# Designing a Minibinder Against Thioredoxin, Around Its Active-Site Tryptophan

Problem: What does a small protein have to satisfy to sit on the tryptophan beside thioredoxin's active-site cysteines?

Solution: The target is thioredoxin from Obtectomera, a small enzyme that reduces disulfide bonds. Its tryptophan offers a broad aromatic surface, with loops and acidic side chains nearby. The binder is a 67-residue minibinder. Everything said here about binding, structures and outcomes alike, comes from computer prediction, not from experiment.

Target sequence: MRIEQGYHPSSNTMAIHIKDAEDLKNRLTEAGEKLVVIDFMATWCGPCKMIGPKLEEMAGEMADSIVVLKVDVDECEDIATEYNINSMPTFVFVKSNKKLEEFAGANVDKLRQTILKHK

Starting binder sequence: QEFPFEYHFPISFGRRLRRIVRELRHLRPSELRAEFLARVRQLEGITPEQLEAAVNKIDEVIRRRQQ

Folding the sequences together gives this model.
Amino acid sequence: MRIEQGYHPSSNTMAIHIKDAEDLKNRLTEAGEKLVVIDFMATWCGPCKMIGPKLEEMAGEMADSIVVLKVDVDECEDIATEYNINSMPTFVFVKSNKKLEEFAGANVDKLRQTILKHK
Amino acid sequence: QEFPFEYHFPISFGRRLRRIVRELRHLRPSELRAEFLARVRQLEGITPEQLEAAVNKIDEVIRRRQQ
Repeated sequence: MRIEQGYHPSSNTMAIHIKDAEDLKNRLTEAGEKLVVIDFMATWCGPCKMIGPKLEEMAGEMADSIVVLKVDVDECEDIATEYNINSMPTFVFVKSNKKLEEFAGANVDKLRQTILKHK
Repeated sequence: QEFPFEYHFPISFGRRLRRIVRELRHLRPSELRAEFLARVRQLEGITPEQLEAAVNKIDEVIRRRQQ
């Protein structure tokens, strides 16, 4: 069992809460060849709260293939600025430190298909 | 581009909420909540979803200060 930031230990979620830009850089490197899904969110964002648990379910189902990183834009404004994030939720897909794709919105079907495409 | 419904929140809205909280940081929790929501209600074009998000934000802020 991994230690998760912003965690719900009893649920054993597969999402890692990013602390700062250095943490993001390290987590991207640690992911190796796995697909990284970066979920830019905020705790006050209703659509973010709706789709977040569904993404975490997918992460659990595909734990050997994907890593989910959550970036709270209120806590990590510098990261959101660096990635040019303008709305929430926004999902950025990275593999081996290379950005593959990005889209905004709480579209669960699109999220699932994009993950399957790149994992 | 397209969103099936009201699931896109501009990041600028979150920045505005944080700015208002920062400007009101000297107030007691009950005064802070009332004044924050009064300012949010005055924003042009505020939607019910945005008002709900603002309520969630200020309630979280107050809980953190009291813990």

The tryptophan is Trp44 of the target. In the starting model, the binder's N-terminal loop and first helix run along Trp44, Pro47 and the target loop from Ile85 to Met88. Its third helix also reaches Trp44, as well as Thr43. The starting design is the first baseline. A mutated design replaces it only if it ranks higher.

## Tyr7→Phe/Phe9→Lys/Arg18→Leu

Problem: Binder residues 7 and 9 lie in the N-terminal loop, and 18 in the first helix. What happens when all three change together?

Solution: The trio is predicted to be damaging, so the baseline stays. There, Tyr7 packs against the target's Pro47, Phe9 covers Trp44, Cys45 and Pro47, and Arg18 forms salt bridges with Asp74 and Glu77. The variant has no reliably modelled placement, so its new contacts cannot be read. Lys9 puts a charge where an aromatic ring met a largely nonpolar surface, and Leu18 cannot form salt bridges. Either may contribute, but the trial cannot separate them.

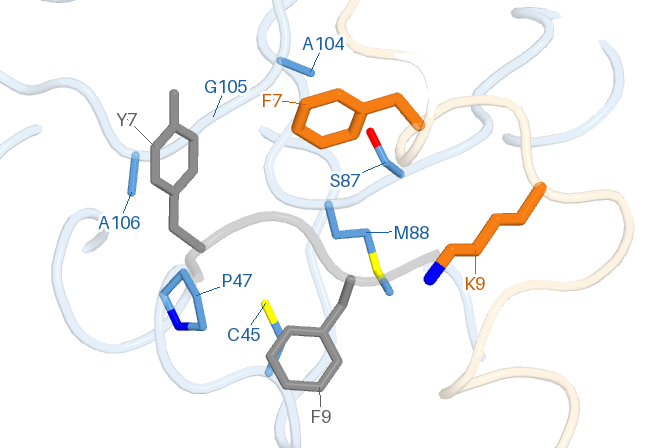
Phe9→Lys and Tyr7→Phe laid onto the earlier design's pose, old side chains gray, new ones orange, and target residues including Cys45, Pro47 and Met88 blue. The close-ups each come from a single predicted structure, whose polar contacts are dashed; some don't hold up in repeat predictions, and the text doesn't count them.

## Phe13→Asn/Arg18→Pro/Ala53→Asn

Problem: Positions 13 and 18 are in the binder's first helix, and 53 is in its third. How does the unchanged baseline respond to these mutations?

Solution: This combination ranks lower and is set aside. In the baseline, Phe13 and Ala53 both pack on the target's Trp44, while Arg18 pairs with Asp74 and Glu77. The model gives the variant no dependable pose. Proline generally disturbs a helix and here also removes a positive charge, a plausible share of the loss, though the two asparagines changed at the same time.

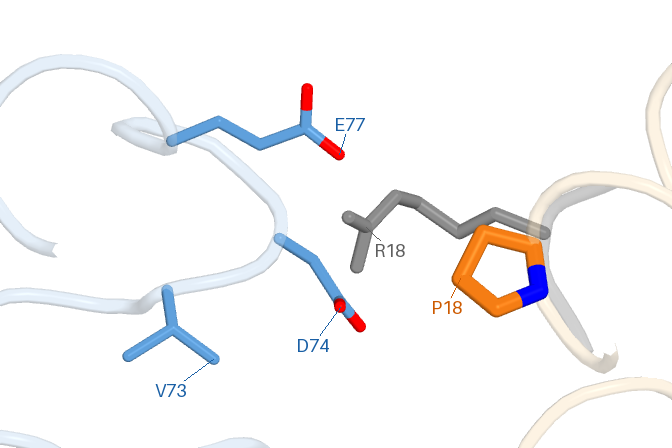
Arg18→Pro laid onto the earlier design's pose, with target residues Val73, Asp74 and Glu77.

## Phe3→Arg/Ile11→Leu/Lys57→Glu

Problem: Can the baseline accept a charge in its loop, a reshaped aliphatic side chain at the start of helix 1 and a reversed charge in helix 3?

Solution: Together these mutations are predicted to destabilize the complex, and the baseline is kept. Phe3 has no steady contact to lose. Ile11 packs on the target's Ile85 and Asn86 and shares a backbone-to-backbone hydrogen bond with Asn86. Lys57 packs on Trp44 and forms a salt bridge with Asp74. No trustworthy pose emerges for the variant. Glu57 would bring a negative charge towards acidic Asp74, which may be part of the problem.

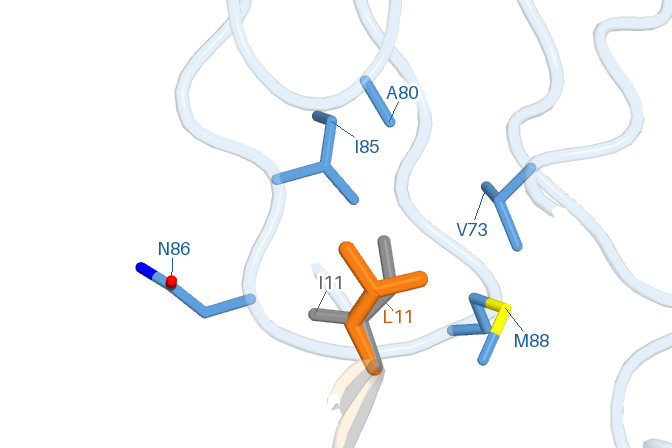
Ile11→Leu, with target residues Val73, Ala80, Ile85, Asn86 and Met88.

## His8→Thr

Problem: Position 8 is in the binder's N-terminal loop. What does a smaller, still polar side chain do there on its own?

Solution: The mutation is predicted to be advantageous, and Thr8 joins the baseline. His8 packs on the target's Ser87, whereas Thr8 packs on Met88 and Ala104. A salt bridge between the binder's Arg64 and the target's Glu75 disappears, yet the design still ranks higher. The smaller side chain may simply suit this spot better.

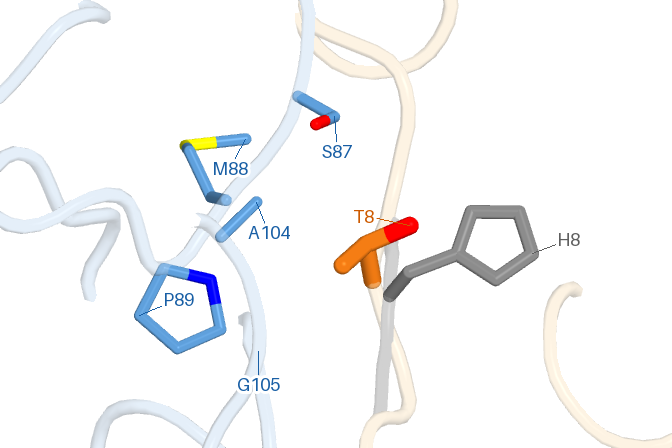
His8→Thr, with target residues Ser87, Met88, Pro89, Ala104 and Gly105.

## Tyr7→Glu/Ala53→Leu/Glu60→Leu

Problem: With Thr8 in place, what follows from a new acid in the loop and two leucines in helix 3?

Solution: Affinity is expected to be greatly reduced, and the baseline does not change. Before the trial, Tyr7 makes only slight contact with the target's Pro47, Met88 and Pro89, Ala53 packs on Trp44, and Glu60 packs on Thr43 and hydrogen-bonds to it. The variant's pose is too uncertain to interpret. Leu60 cannot make a side-chain hydrogen bond, one possible cost among three simultaneous changes.

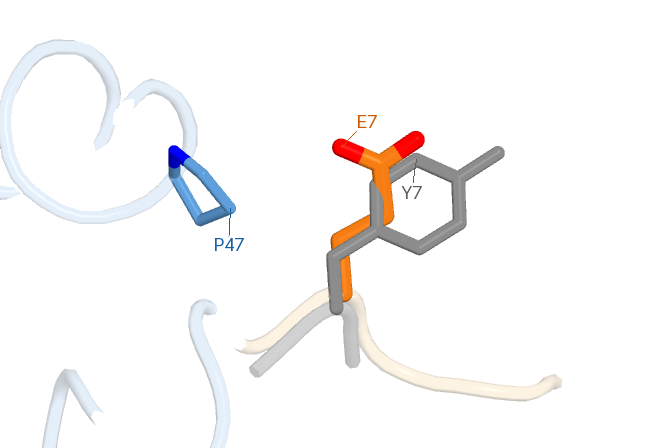
Tyr7→Glu, with target residue Pro47.

## Phe5→Glu/Glu6→Gly/Ile11→Val

Problem: Two neighbors in the loop change character, and the aliphatic residue at position 11 becomes smaller. Does the combination suit the target?

Solution: It is expected to enhance affinity, and all three mutations enter the baseline. Phe5 hardly meets the target, but Glu5 hydrogen-bonds to Asn107 and packs on it. Gly6 gives up the hydrogen bond that Glu6 made to that same residue. Val11 keeps its backbone bond with Asn86 and its packing on Val73, Ile85, Asn86 and Met88, and adds Ser87. Elsewhere, Phe3 now packs on Gly46 and Pro47, and Thr8 regains Ser87. The polar exchange at Asn107 seems favorable, but credit belongs to the set.

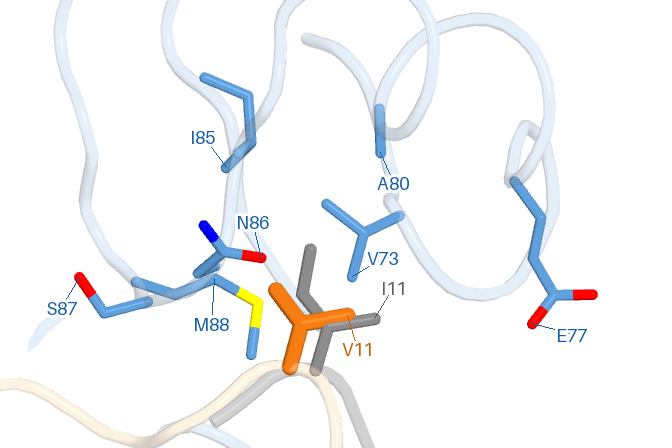
Ile11→Val, with target residues including Val73, Ile85, Asn86, Ser87 and Met88.

## Val11→Ile/Gly14→Asp/Asn56→His

Problem: What if position 11 returns to isoleucine while helix 1 gains an acid and helix 3 an imidazole ring?

Solution: The trio ranks far lower, so Val11, Gly14 and Asn56 remain. Ile11 keeps Val73 and Asn86 but loses its packing on Ile85, Ser87 and Met88. Asp14 gains packing and a hydrogen bond to Trp44, yet sits near the like-charged Asp74. His56 only grazes Trp44, on which Asn56 packed. A new salt bridge between Lys57 and Asp74 does not rescue the ranking. Repulsion between the two acids may contribute.

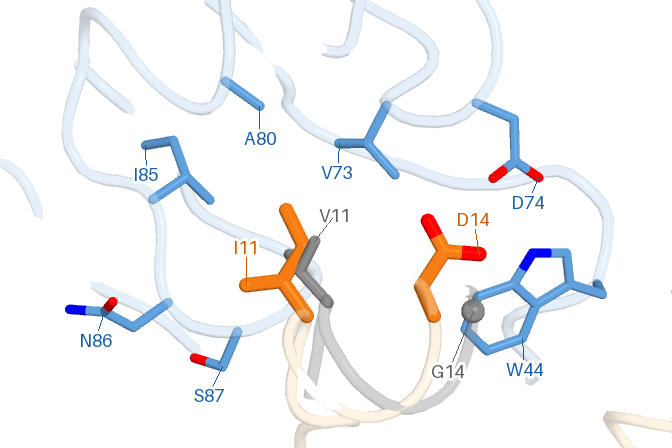
Val11→Ile and Gly14→Asp, with target residues including Trp44, Asp74, Ile85 and Asn86.

## Glu60→Lys

Problem: How does the baseline respond when a single charge in helix 3 is reversed?

Solution: The mutation is predicted to be severely damaging, and Glu60 stays. Both side chains hydrogen-bond to the target's Thr43, but Lys60 loses the packing on it. That small difference hardly accounts for so large a drop. A positive charge may be unsuited to this position.

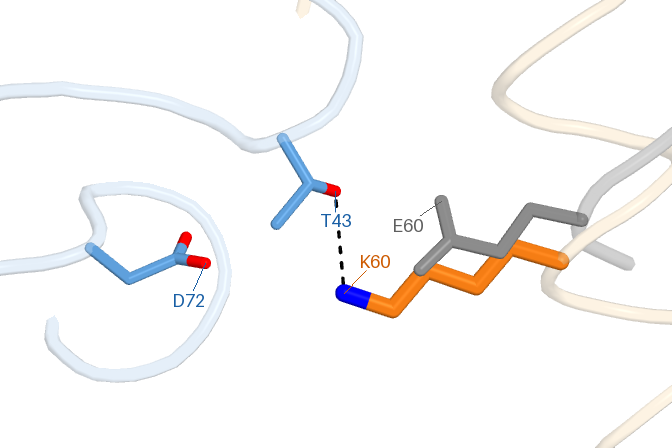
Glu60→Lys, with target residues Thr43 and Asp72.

## Thr8→His/Val11→Ile/Asn56→Asp

Problem: Two positions go back to their original residues while position 56 becomes acidic. Can new charge pairs make this worthwhile?

Solution: The variant ranks lower, and the baseline is retained. His8 keeps Ser87 but loses Met88 and Ala104, and Ile11 loses Ser87. Asp56 still packs on Trp44 and gains a salt bridge with the target's Lys49. Binder residues Arg15 and Lys57 also gain salt bridges, with Glu77 and Asp74. Added charge pairs evidently do not guarantee a better prediction. The lost packing may matter more.

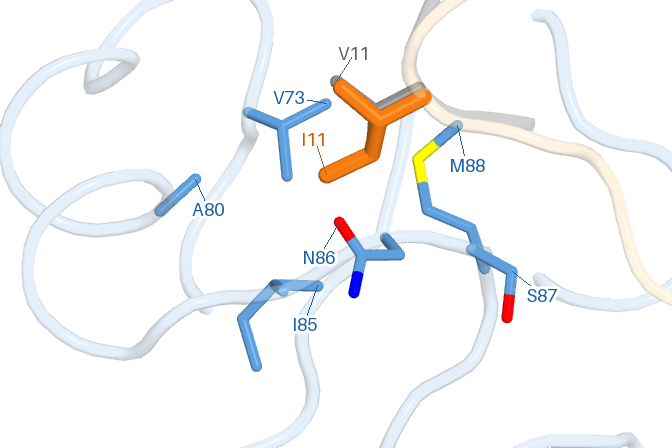
Val11→Ile, with target residues Val73, Ala80, Ile85, Asn86, Ser87 and Met88.

## Phe3→Tyr

Problem: Near the binder's N-terminus, does adding a hydroxyl group to an aromatic ring change anything?

Solution: Yes: this mutation is predicted to stabilize the complex, and Tyr3 is carried forward. Both side chains pack on the target's Gly46 and Pro47, so the listed contacts do not explain the gain. They show only that the aromatic packing survives.

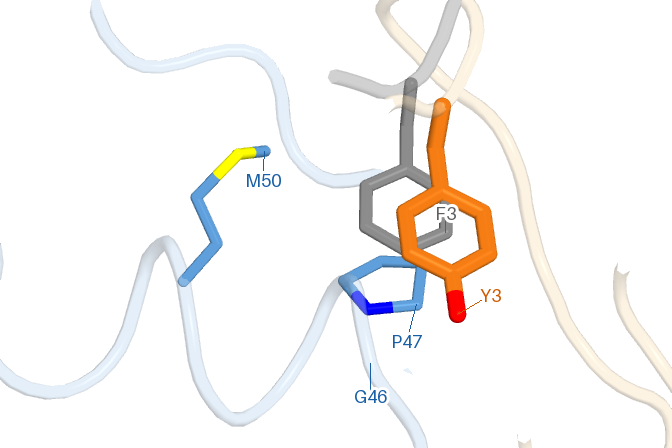
Phe3→Tyr, with target residues Gly46, Pro47 and Met50.

## Lys57→Phe

Problem: Trp44 is aromatic, so would an aromatic partner in helix 3 serve better than lysine?

Solution: The mutation is expected to reduce affinity, and Lys57 is kept. Phe57 packs on Trp44, just as lysine did, but neighboring Asn56 loses its hydrogen bond to the Trp44 backbone. Phenylalanine also removes a positive charge from the neighborhood of acidic Asp74, which may be a disadvantage.

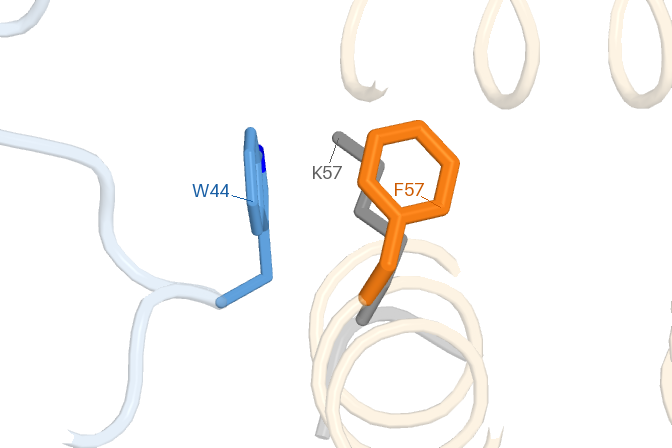
Lys57→Phe, with target residue Trp44.

## Phe9→Tyr

Problem: If a hydroxyl group is added to the ring at loop position 9, does the surrounding surface accept it?

Solution: The variant ranks far lower, leaving Phe9 in the baseline. Tyr9 still packs on Trp44 and Pro47 and keeps the backbone-to-backbone hydrogen bond with Met88, but its contact with Cys45 is gone. The extra size and polarity may fit poorly here.

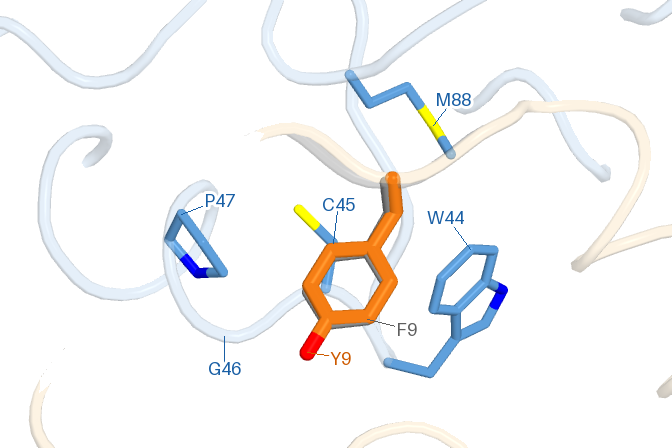
Phe9→Tyr, with target residues Trp44, Cys45, Gly46, Pro47 and Met88.

## Tyr7→Ala/Phe9→Ile/Leu17→Met

Problem: Two aromatic rings leave the loop, and helix 1 exchanges one flexible nonpolar side chain for another. What is the combined effect?

Solution: The combination is predicted to be advantageous and becomes the baseline. Ala7 packs on Pro47 and forms a backbone-to-backbone hydrogen bond with Ala106, as does neighboring Gly6. Ile9 retains Trp44, Cys45, Pro47 and the Met88 backbone bond, while Met17 still packs on Trp44. Some packing is lost, namely Val11 on Val73, Phe13 on Trp44 and Arg18 on Asp74. The new backbone bonds may compensate, but no single mutation can claim the gain.

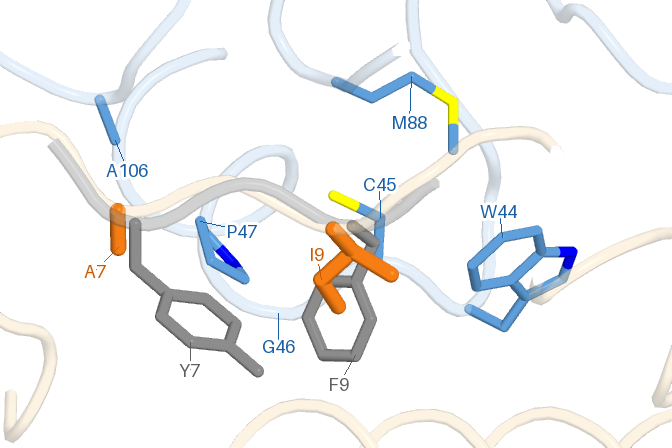
Phe9→Ile and Tyr7→Ala, with target residues including Trp44, Cys45, Pro47, Met88 and Ala106.

## Lys57→Gln

Problem: Can a neutral but polar side chain replace the lysine in helix 3?

Solution: It is predicted to be damaging, so lysine remains. Gln57 still packs on Trp44, while nearby Glu60 loses its hydrogen bond to Thr43. Packing is evidently not all that position 57 provides, and the missing positive charge is a likely factor.

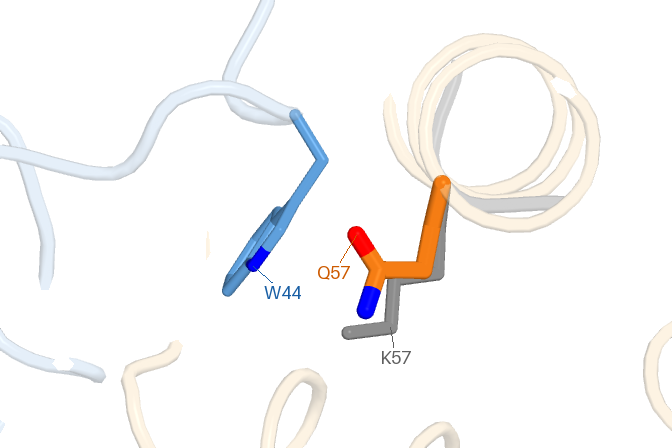
Lys57→Gln, with target residue Trp44.

## Glu60→Gln

Problem: What if position 60 loses its charge but keeps nearly the same size and its polarity?

Solution: The mutation is predicted to be tolerated, with the ranking essentially unchanged, and the baseline keeps Glu60. Gln60 retains the packing and hydrogen bond to Thr43 and adds a hydrogen bond to that residue's backbone. The extra bond brings no visible benefit. A negative charge does not seem essential here.

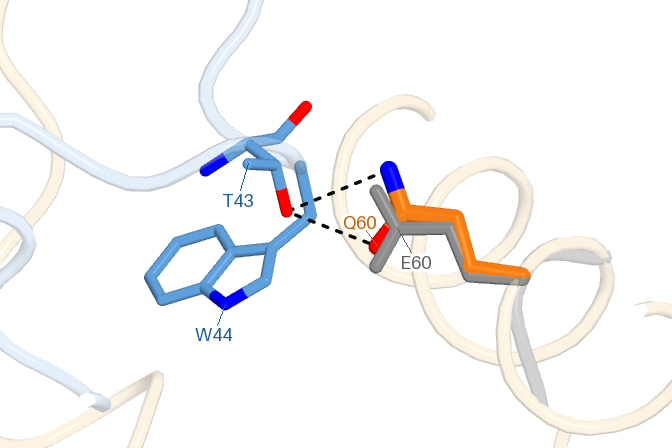
Glu60→Gln, with target residues Thr43 and Trp44.

## Ile9→Lys/Pro10→Thr/Arg18→Gly

Problem: How does the baseline cope with a charge at position 9, a more flexible residue beside it and no side chain at position 18?

Solution: The trio is predicted to be strongly destabilizing, and the baseline stands. It gives up Ile9's packing on Trp44, Cys45 and Pro47, along with Arg18's salt bridges to Asp74 and Glu77. Pro10 made only light contact. The variant cannot be placed with confidence. Charge at position 9 and its absence at position 18 are both plausible causes, but they are not separated.

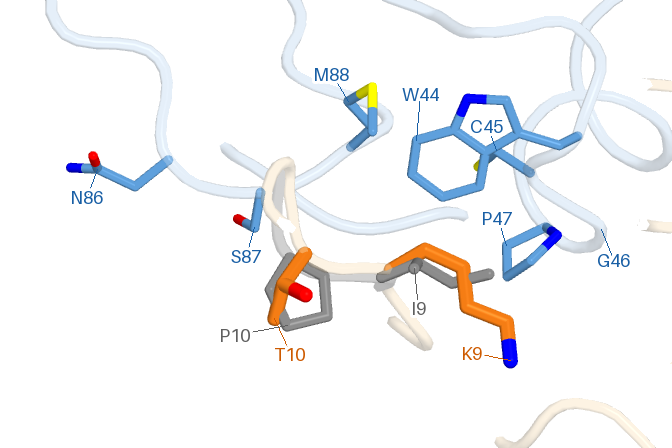
Ile9→Lys and Pro10→Thr, with target residues including Trp44, Cys45, Pro47, Asn86 and Met88.

## The resulting design

Problem: Which design ranks highest overall, and how does it differ from the start?

Solution: It is the baseline formed by Tyr7→Ala/Phe9→Ile/Leu17→Met, which also carries Phe3→Tyr, Phe5→Glu, Glu6→Gly, His8→Thr and Ile11→Val. It ranks far higher than the starting design, and its predicted interface is confident.

Final binder sequence: QEYPEGATIPVSFGRRMRRIVRELRHLRPSELRAEFLARVRQLEGITPEQLEAAVNKIDEVIRRRQQ

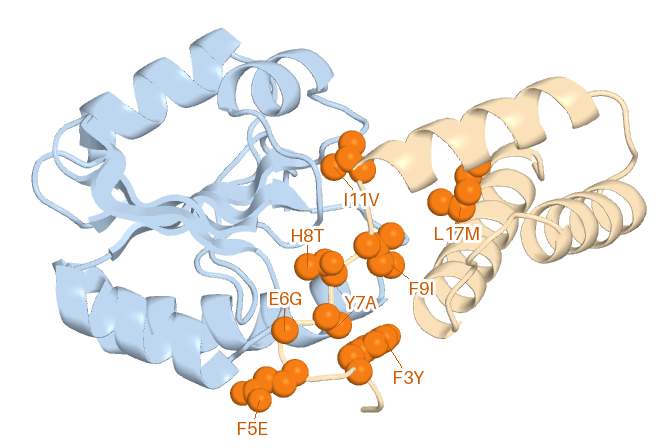
The whole final complex, target pale blue and binder pale orange, with side chains that differ from the start as orange spheres.

## What this target wants from a binder

Problem: What should a designer take from these predictions?

Solution: The predictions favor a compact, uncharged N-terminal loop segment against Trp44, Cys45 and Pro47. Position 9 does well with a nonpolar side chain. Tyrosine alone is strongly disfavored there, and lysine appears only in losing combinations. Threonine is favored at position 8, and tyrosine at position 3. Alanine at 7 and valine at 11 belong to successful combinations, so their individual value is less certain, as is that of Glu5 and Gly6 near Asn107 and Ala106.

On the helices, position 57 favors lysine, since neutral replacements rank lower even when they still pack on Trp44. Position 60 favors a side chain that can hydrogen-bond to Thr43 without carrying a positive charge. Arg18 faces Asp74 and Glu77, and every combination that removes it ranks lower, though never as a lone change. It is prudent to avoid new acids near Asp74 and charge at position 9, and not to assume that an extra hydrogen bond or salt bridge will improve the prediction.